# A minibinder against Rhodococcus single-stranded DNA-binding protein

The starting design was an 89-residue minibinder that laid its second and third helices across strands and loops of the target, single-stranded DNA-binding protein from Rhodococcus. All structures and binding outcomes described here were computed predictions, not laboratory measurements.

Target sequence: MALANLSGKGFIIGEIELKFIGDRPVANFPVAFNKDKKNESTGQWEKDKSAVIRCAAWGPLAEFVKENFDAKTEIELSGEFYIRPYEKDGETRQSAELTVRTVSSPIPKRKSNNDAPADPWGSA

Starting design: SNLYDELRAMVDAVQANAKTMPYAEFKRRLQRMGKILFRLRDRLYDAYDNGEISDLEFQIRAVALGSILFTLLDLDDIFEEREAAALAQ

This is the structural model for those sequences.
């Protein structure tokens, strides 16, 4: 692993903006990530710091995020982290950015069909 | 030149002309750049999923494409703000 992947549970702190880039959807949204550390004296985990990162989800994942999350909600993400320099008004600025690869959502798992009821569609 | 270099050049041209490029021209170019960007992303993910490139190669290229996406999102915001200001007065 040559570059750091970022993953964790974050808090969406702004609006999820869905845009179309080349007729494909992109969701752009800011996320605050918590980082915990182990207290050396107690052995207990406690919050250490947080970072605010611009996140972008691409394609169907963008639509999924827009449909299932809102500002002020929790989201679990993973993806590629990068600090992007950019120019504004003749000055170089830095943006902490995450290209989202995965989103974890509590999608209810359907009951196993291995228990083979008489009709998988519930028969009318 | 390769498709990534062509995309980079298209983005650079928009950035260089961001103050004066007509809004409709930008949106047309954005659609074209986005199609190329997503094609490159699809190719990259397919190559990685098929084991054709290393983790390092994947991550470097994924970051490069992500950087372009965020640049396009920033440009879109700039042009939307410019258009809104022009319509207001």
């Amino acid at each position: 692993m040559a570059l750091a992947n970022l993953s964790g549970k974050g808090f969406i702190i702004g609006e999820i903006e869905l845009k179309f880039i080349g007729d494909r959807p992109v969701a752009n949204f800011p996320v605050a990530f918590n980082k915990d550390k182990k207290n050396e004296s107690t052995g207990q985990w406690e919050k250490d710091k947080s970072a605010v990162i611009r996140c972008a989800a691409w394609g169907p994942l963008a639509e999924f995020v827009k449909e299932n999350f809102d500002a002020k909600t929790e989201i679990e993400l993973s993806g590629e982290f990068y600090i992007r320099p950019y120019e504004k008004d003749g000055e170089t600025r830095q943006s902490a950015e995450l290209t989202v690869r995965t989103v974890s959502s509590p999608i209810p798992k359907r009951k196993s069909n291995n228990d083979a009821p008489a009709d998988p569609w519930g028969s009318a | 030149s390769n498709l990534y270099d062509e995309l980079r050049a298209m983005v650079d041209a928009v950035q260089a002309n961001a103050k004066t490029m007509p809004y409709a021209e930008f949106k047309r170019r954005l659609q074209r750049m986005g199609k190329i960007l997503f094609r490159l992303r699809d190719r990259l993910y397919d190559a990685y999923d098929n084991g054709e490139i290393s983790d390092l190669e994947f991550q470097i290229r994924a970051v490069a494409l992500g950087s372009i996406l965020f640049t396009l999102l920033d440009l879109d915001d700039i042009f939307e703000e410019r258009e809104a200001a022009a319509l207001a007065q």

On binder helix 2, L37, F38 and R41 gathered around target W58, while K35 and D42 formed salt bridges with target D23 and R24. On helix 3, L69 and L73 covered target I21 and V26, and F70 lay against target R54, C55, A56, R84 and E97. Binder D74 paired with target R54 and R84, and binder D76 and D77 with target K19.

Mutated positions always belong to the binder. Each mutant was compared with the working design, the best one up to that point.

## 1. Positions 59, 60, 70 and 71

The first mutant combined Q to H at position 59, I to T at 60, F to L at 70 and T to I at 71. It was far inferior by the score and was discarded. H59 added a hydrogen bond to target E80, but L70 lost the ring's packing against target C55, A56 and R84. That loss was a plausible cause, although no mutation was isolated.

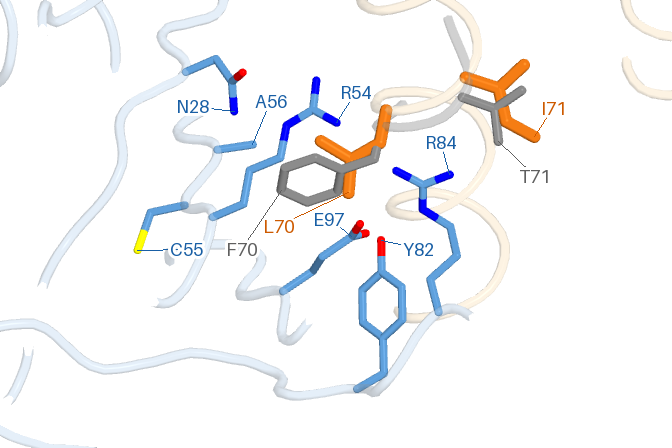
F to L at position 70 and T to I at 71, with old side chains gray, new ones orange, and target residues including R54, R84 and E97 blue. Only one of the repeated predictions is pictured each time, with dashes for its possible hydrogen bonds; some don't hold up in repeat predictions, and the text doesn't count them.

## 2. Position 37

L to F at position 37, in helix 2, left the score about level and was not adopted. Leucine had rested against target W58, whereas phenylalanine found no lasting partner. Either that contact mattered little, or small rearrangements around target I21 and D23 compensated.

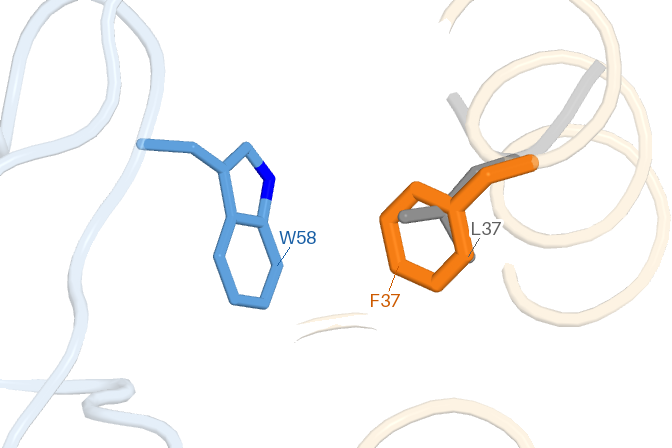
L to F at position 37, beside target W58.

## 3. Positions 31, 70, 73 and 77

With Q to R at position 31, F to Y at 70, L to T at 73 and D to T at 77, the mutant was far inferior by the score. Y70 no longer reached target C55 and A56, T73 lost target V26 and N28, and R31 lacked the hydrogen bond to target D23. The binder also shifted, and its D42 and D74 lost their salt bridges, so the damage seemed widely spread.

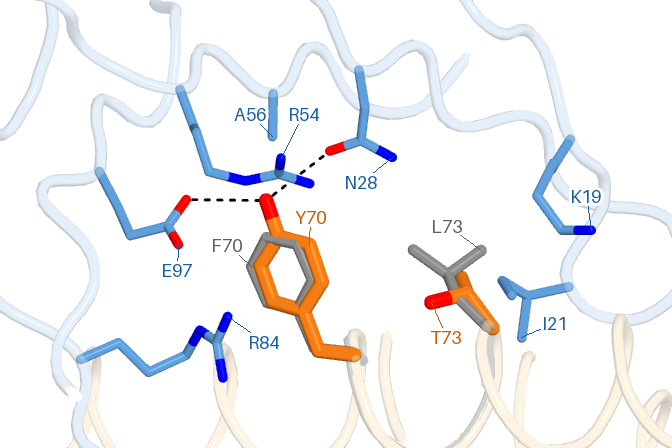
F to Y at position 70 and L to T at 73 near target I21, N28 and R54, with the old binder overlaid on the new pose.

## 4. Position 69

L to I at position 69, in helix 3, proved inferior by the score. Both side chains touched target I21, V26 and W58, so the contacts did not explain the result. Isoleucine branches closer to the backbone and may have suited the helix less well.

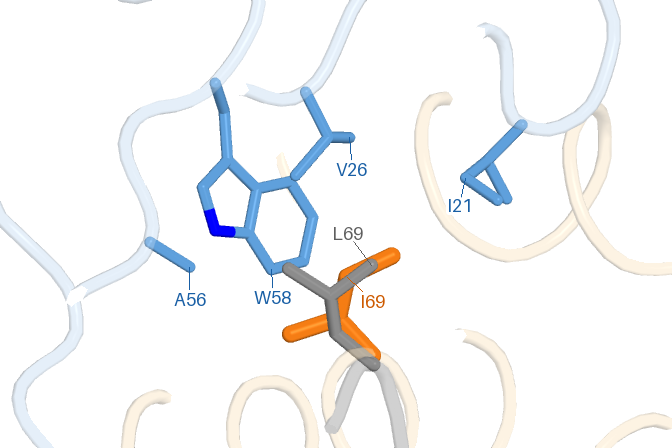
L to I at position 69, among target I21, V26, A56 and W58.

## 5. Positions 41, 48, 72 and 76

This mutant carried R to A at position 41, Y to N at 48, L to I at 72 and D to K at 76. By the score it was far inferior, leaving the starting sequence as the working design. Its placement was too uncertain for new contacts to be read. Possibly alanine could not replace R41 against target W58, or lysine repelled target K19, the former partner of binder D76.

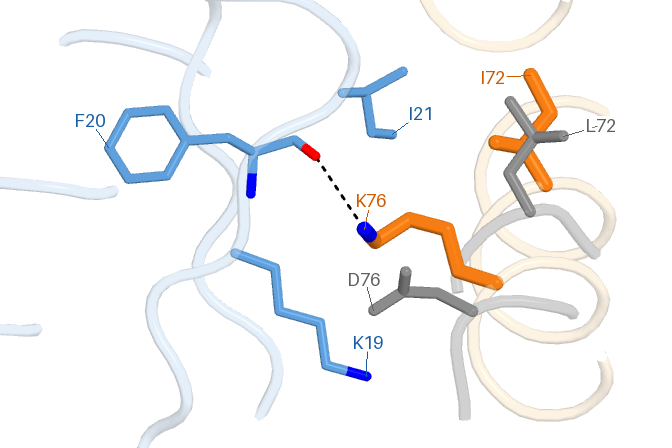
D to K at position 76 and L to I at 72, with target K19, F20 and I21.

## 6. Position 38

F to W at position 38, in helix 2, was superior by the score and entered the working design. Tryptophan kept phenylalanine's contacts with target R24 and W58, exchanged target V26 for G59, and hydrogen-bonded to the backbone of target I21. The gain probably came from pairing a broad ring with an NH donor, which phenylalanine lacks.

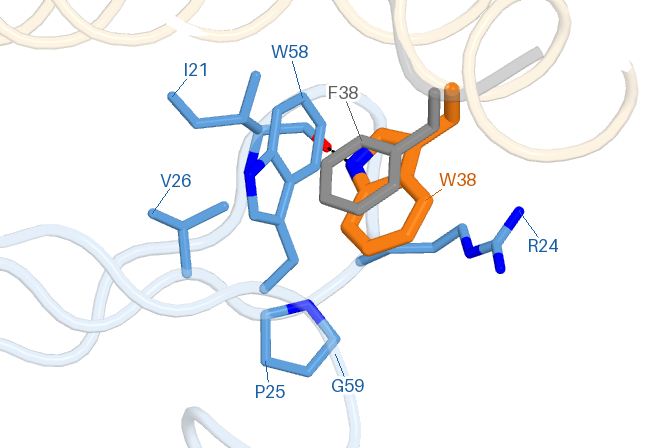
F to W at position 38, with target I21, R24, W58 and G59.

## 7. Position 67

The mutant with S to M at position 67 was superior by the score and became the working design. From helix 3, serine had only grazed target Y82 and R84, while methionine settled against both. Its long, flexible side chain likely covered ring and arginine surfaces beyond serine's reach.

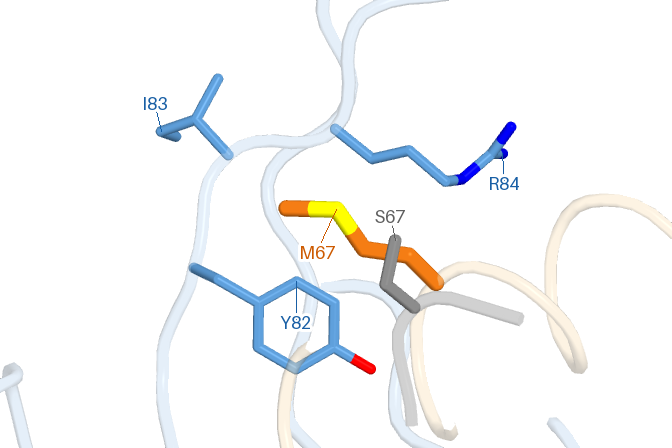
S to M at position 67, beside target Y82, I83 and R84.

## 8. Position 38

W to N at position 38 was inferior by the score, so tryptophan stayed. Asparagine preserved the hydrogen bond to the backbone of target I21 and added one to target D23, but gave up target W58 and G59. Hydrogen bonds apparently could not replace the ring's packing.

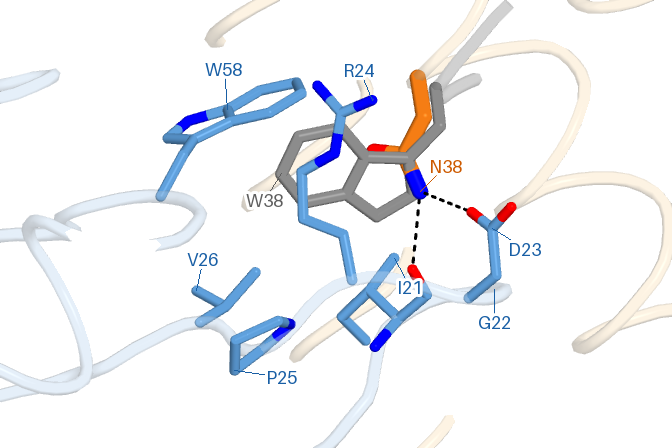
W to N at position 38, with target I21, D23, R24 and W58.

## 9. Positions 30, 48, 70 and 76

Together, L to M at position 30, Y to F at 48, F to V at 70 and D to E at 76 gave a mutant inferior by the score. The small V70 fell short of target C55, A56 and Y82, all touched by F70 in the working design. E76 kept the negative charge yet lost the salt bridge to target K19. Either loss could have mattered, while positions 30 and 48 had little or no contact throughout.

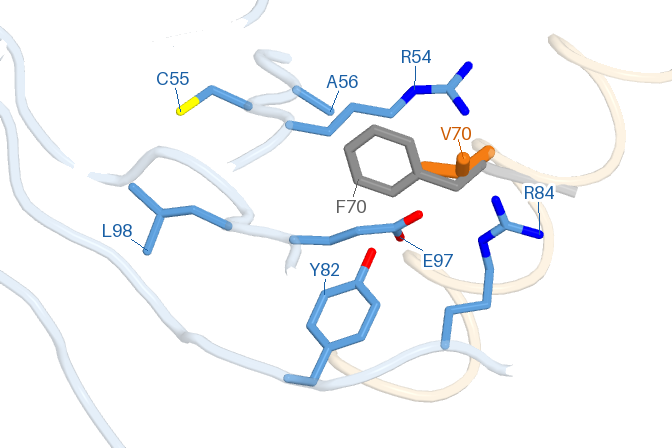
F to V at position 70, with target R54, C55, A56, Y82 and R84.

## 10. Positions 30, 62, 65 and 77

L to K at position 30, A to K at 62, L to V at 65 and D to K at 77 came next. The combination was inferior by the score and was dropped. K62 gained a salt bridge to target E80 but sat near the positive target R101, and K77 forfeited the bridge to target K19. With both charges present at each site, lysine may simply have traded one problem for another.

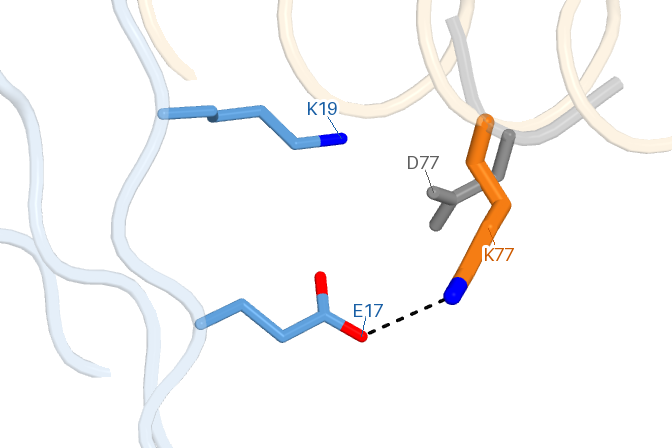
D to K at position 77, near target E17 and K19.

## 11. Positions 31, 56, 62 and 79

A mutant bearing Q to H at position 31, L to F at 56, A to S at 62 and F to G at 79 was superior by the score, and all four mutations were carried forward. H31 retained the hydrogen bond to target D23 and added packing against it. The larger F56 lay on target L3, which leucine had only brushed, and S62 hydrogen-bonded to target E80. Position 79 made no lasting contact in either form. Several additions may have helped, but none could be credited alone.

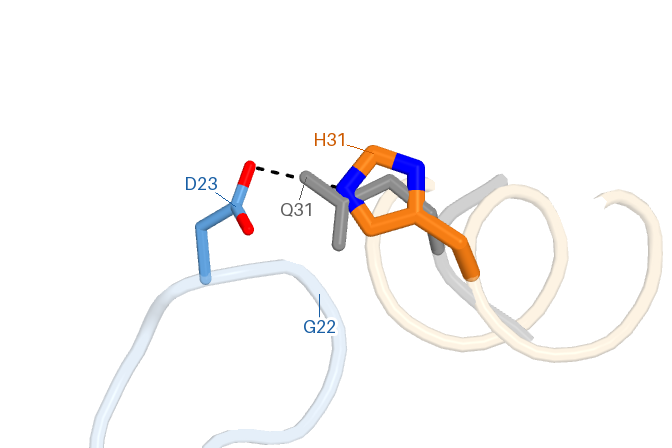
Q to H at position 31, beside target G22 and D23.

## 12. Position 65

L to M at position 65, in helix 3, was roughly equivalent by the score, and leucine remained. Methionine turned a glancing contact with target W58 into steady packing. The contacts did not reveal why this brought no predicted benefit.

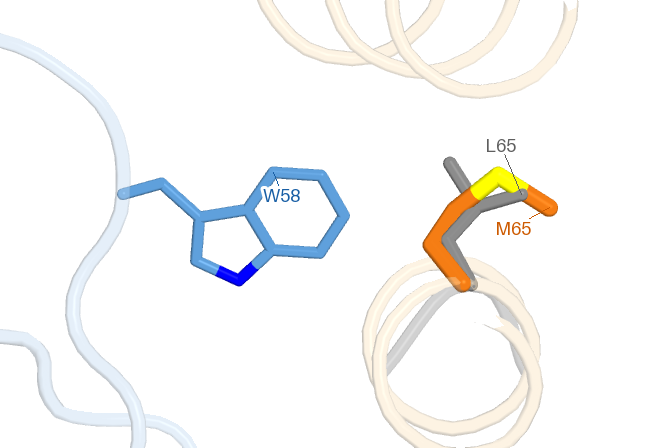
L to M at position 65, next to target W58.

## 13. Positions 35, 65, 70 and 74

Combining K to R at position 35, L to D at 65, F to I at 70 and D to S at 74 made the design far inferior by the score. R35 lost the salt bridge to target D23, and S74 lost those to target R54 and R84. I70 retained only target R84 and E97. Removing charge pairing and packing around the same arginines was probably costly.

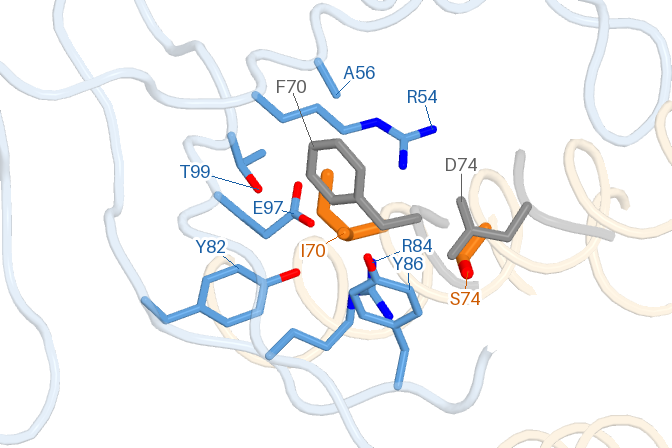
F to I at position 70 and D to S at 74, with target R54, Y82, R84 and E97.

## 14. Position 73

After L to F at position 73, in helix 3, the score was essentially unchanged, and the working design kept leucine. The ring held on to target V26 and N28 and swapped target I21 for K19. This site seemed to accept a larger hydrophobic group without rewarding it.

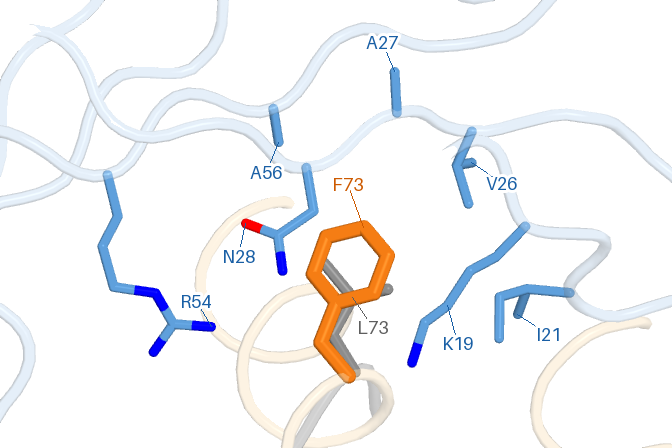
L to F at position 73, among target K19, I21, V26 and N28.

## 15. Position 70

On its own, F to D at position 70 was inferior by the score. Aspartate hydrogen-bonded to target Y82 and still touched target R84, but lost the packing on target R54, C55 and A56. It also brought a negative charge near target E97. Lost surface and repulsion likely outweighed the new bond.

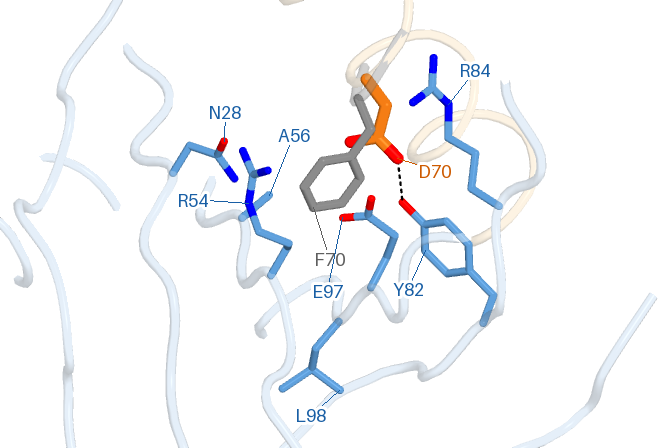
F to D at position 70, with target R54, Y82, R84 and E97.

## 16. Positions 37, 38, 41 and 77

L to K at position 37, W to D at 38, R to W at 41 and D to W at 77 yielded a mutant far inferior by the score, which was rejected. The binder moved, and none of the new side chains held a stable contact. Dismantling the cluster around target W58, along with a salt bridge to target K19, probably unseated it.

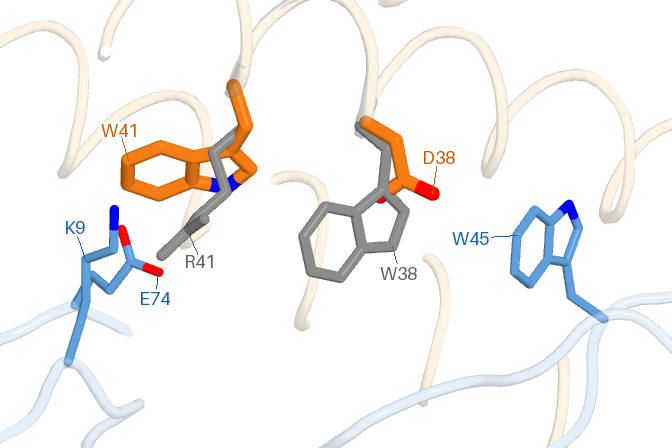
W to D at position 38 and R to W at 41, with target K9, W45 and E74 and the old binder overlaid on the new pose.

## The resulting design

Mutant 11 was the best overall, far superior to the start by the score and with a confidently predicted interface. It differed from the start by H31, W38, F56, S62, M67 and G79.

Final sequence: SNLYDELRAMVDAVQANAKTMPYAEFKRRLHRMGKILWRLRDRLYDAYDNGEISDFEFQIRSVALGMILFTLLDLDDIGEEREAAALAQ

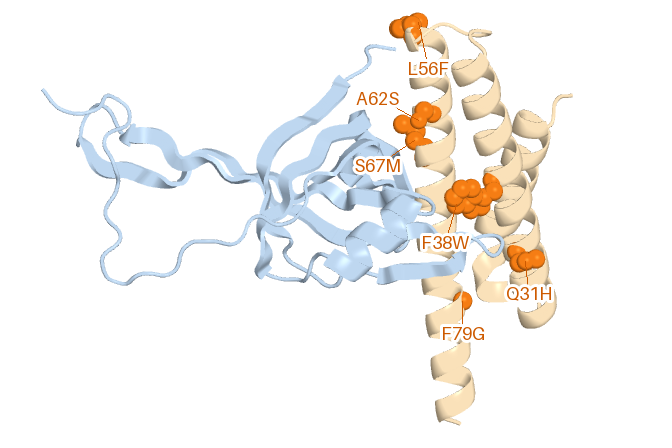
The whole final complex, with the target pale blue, the binder pale orange and side chains that differ from the start as orange spheres.

## What the predictions favored

On binder helix 2, the predictions favored tryptophan at position 38, combining packing on target W58 with a backbone hydrogen bond. On helix 3, they favored methionine at 67 against target Y82 and R84, leucine over isoleucine at 69, and leucine or phenylalanine at 73. Phenylalanine at 70 appeared central: every replacement lost target C55 and A56, although only aspartate was tested alone. Binder H31, F56 and S62 were supported only as a group with G79.

Around this core, the predictions leaned toward aspartates at 74, 76 and 77, facing target R54, R84 and K19, though that evidence came from combined mutations. They argued against putting small polar residues in place of the rings at 38 and 70, stripping the packing from target W58, and removing or reversing the charges that met the target's basic residues.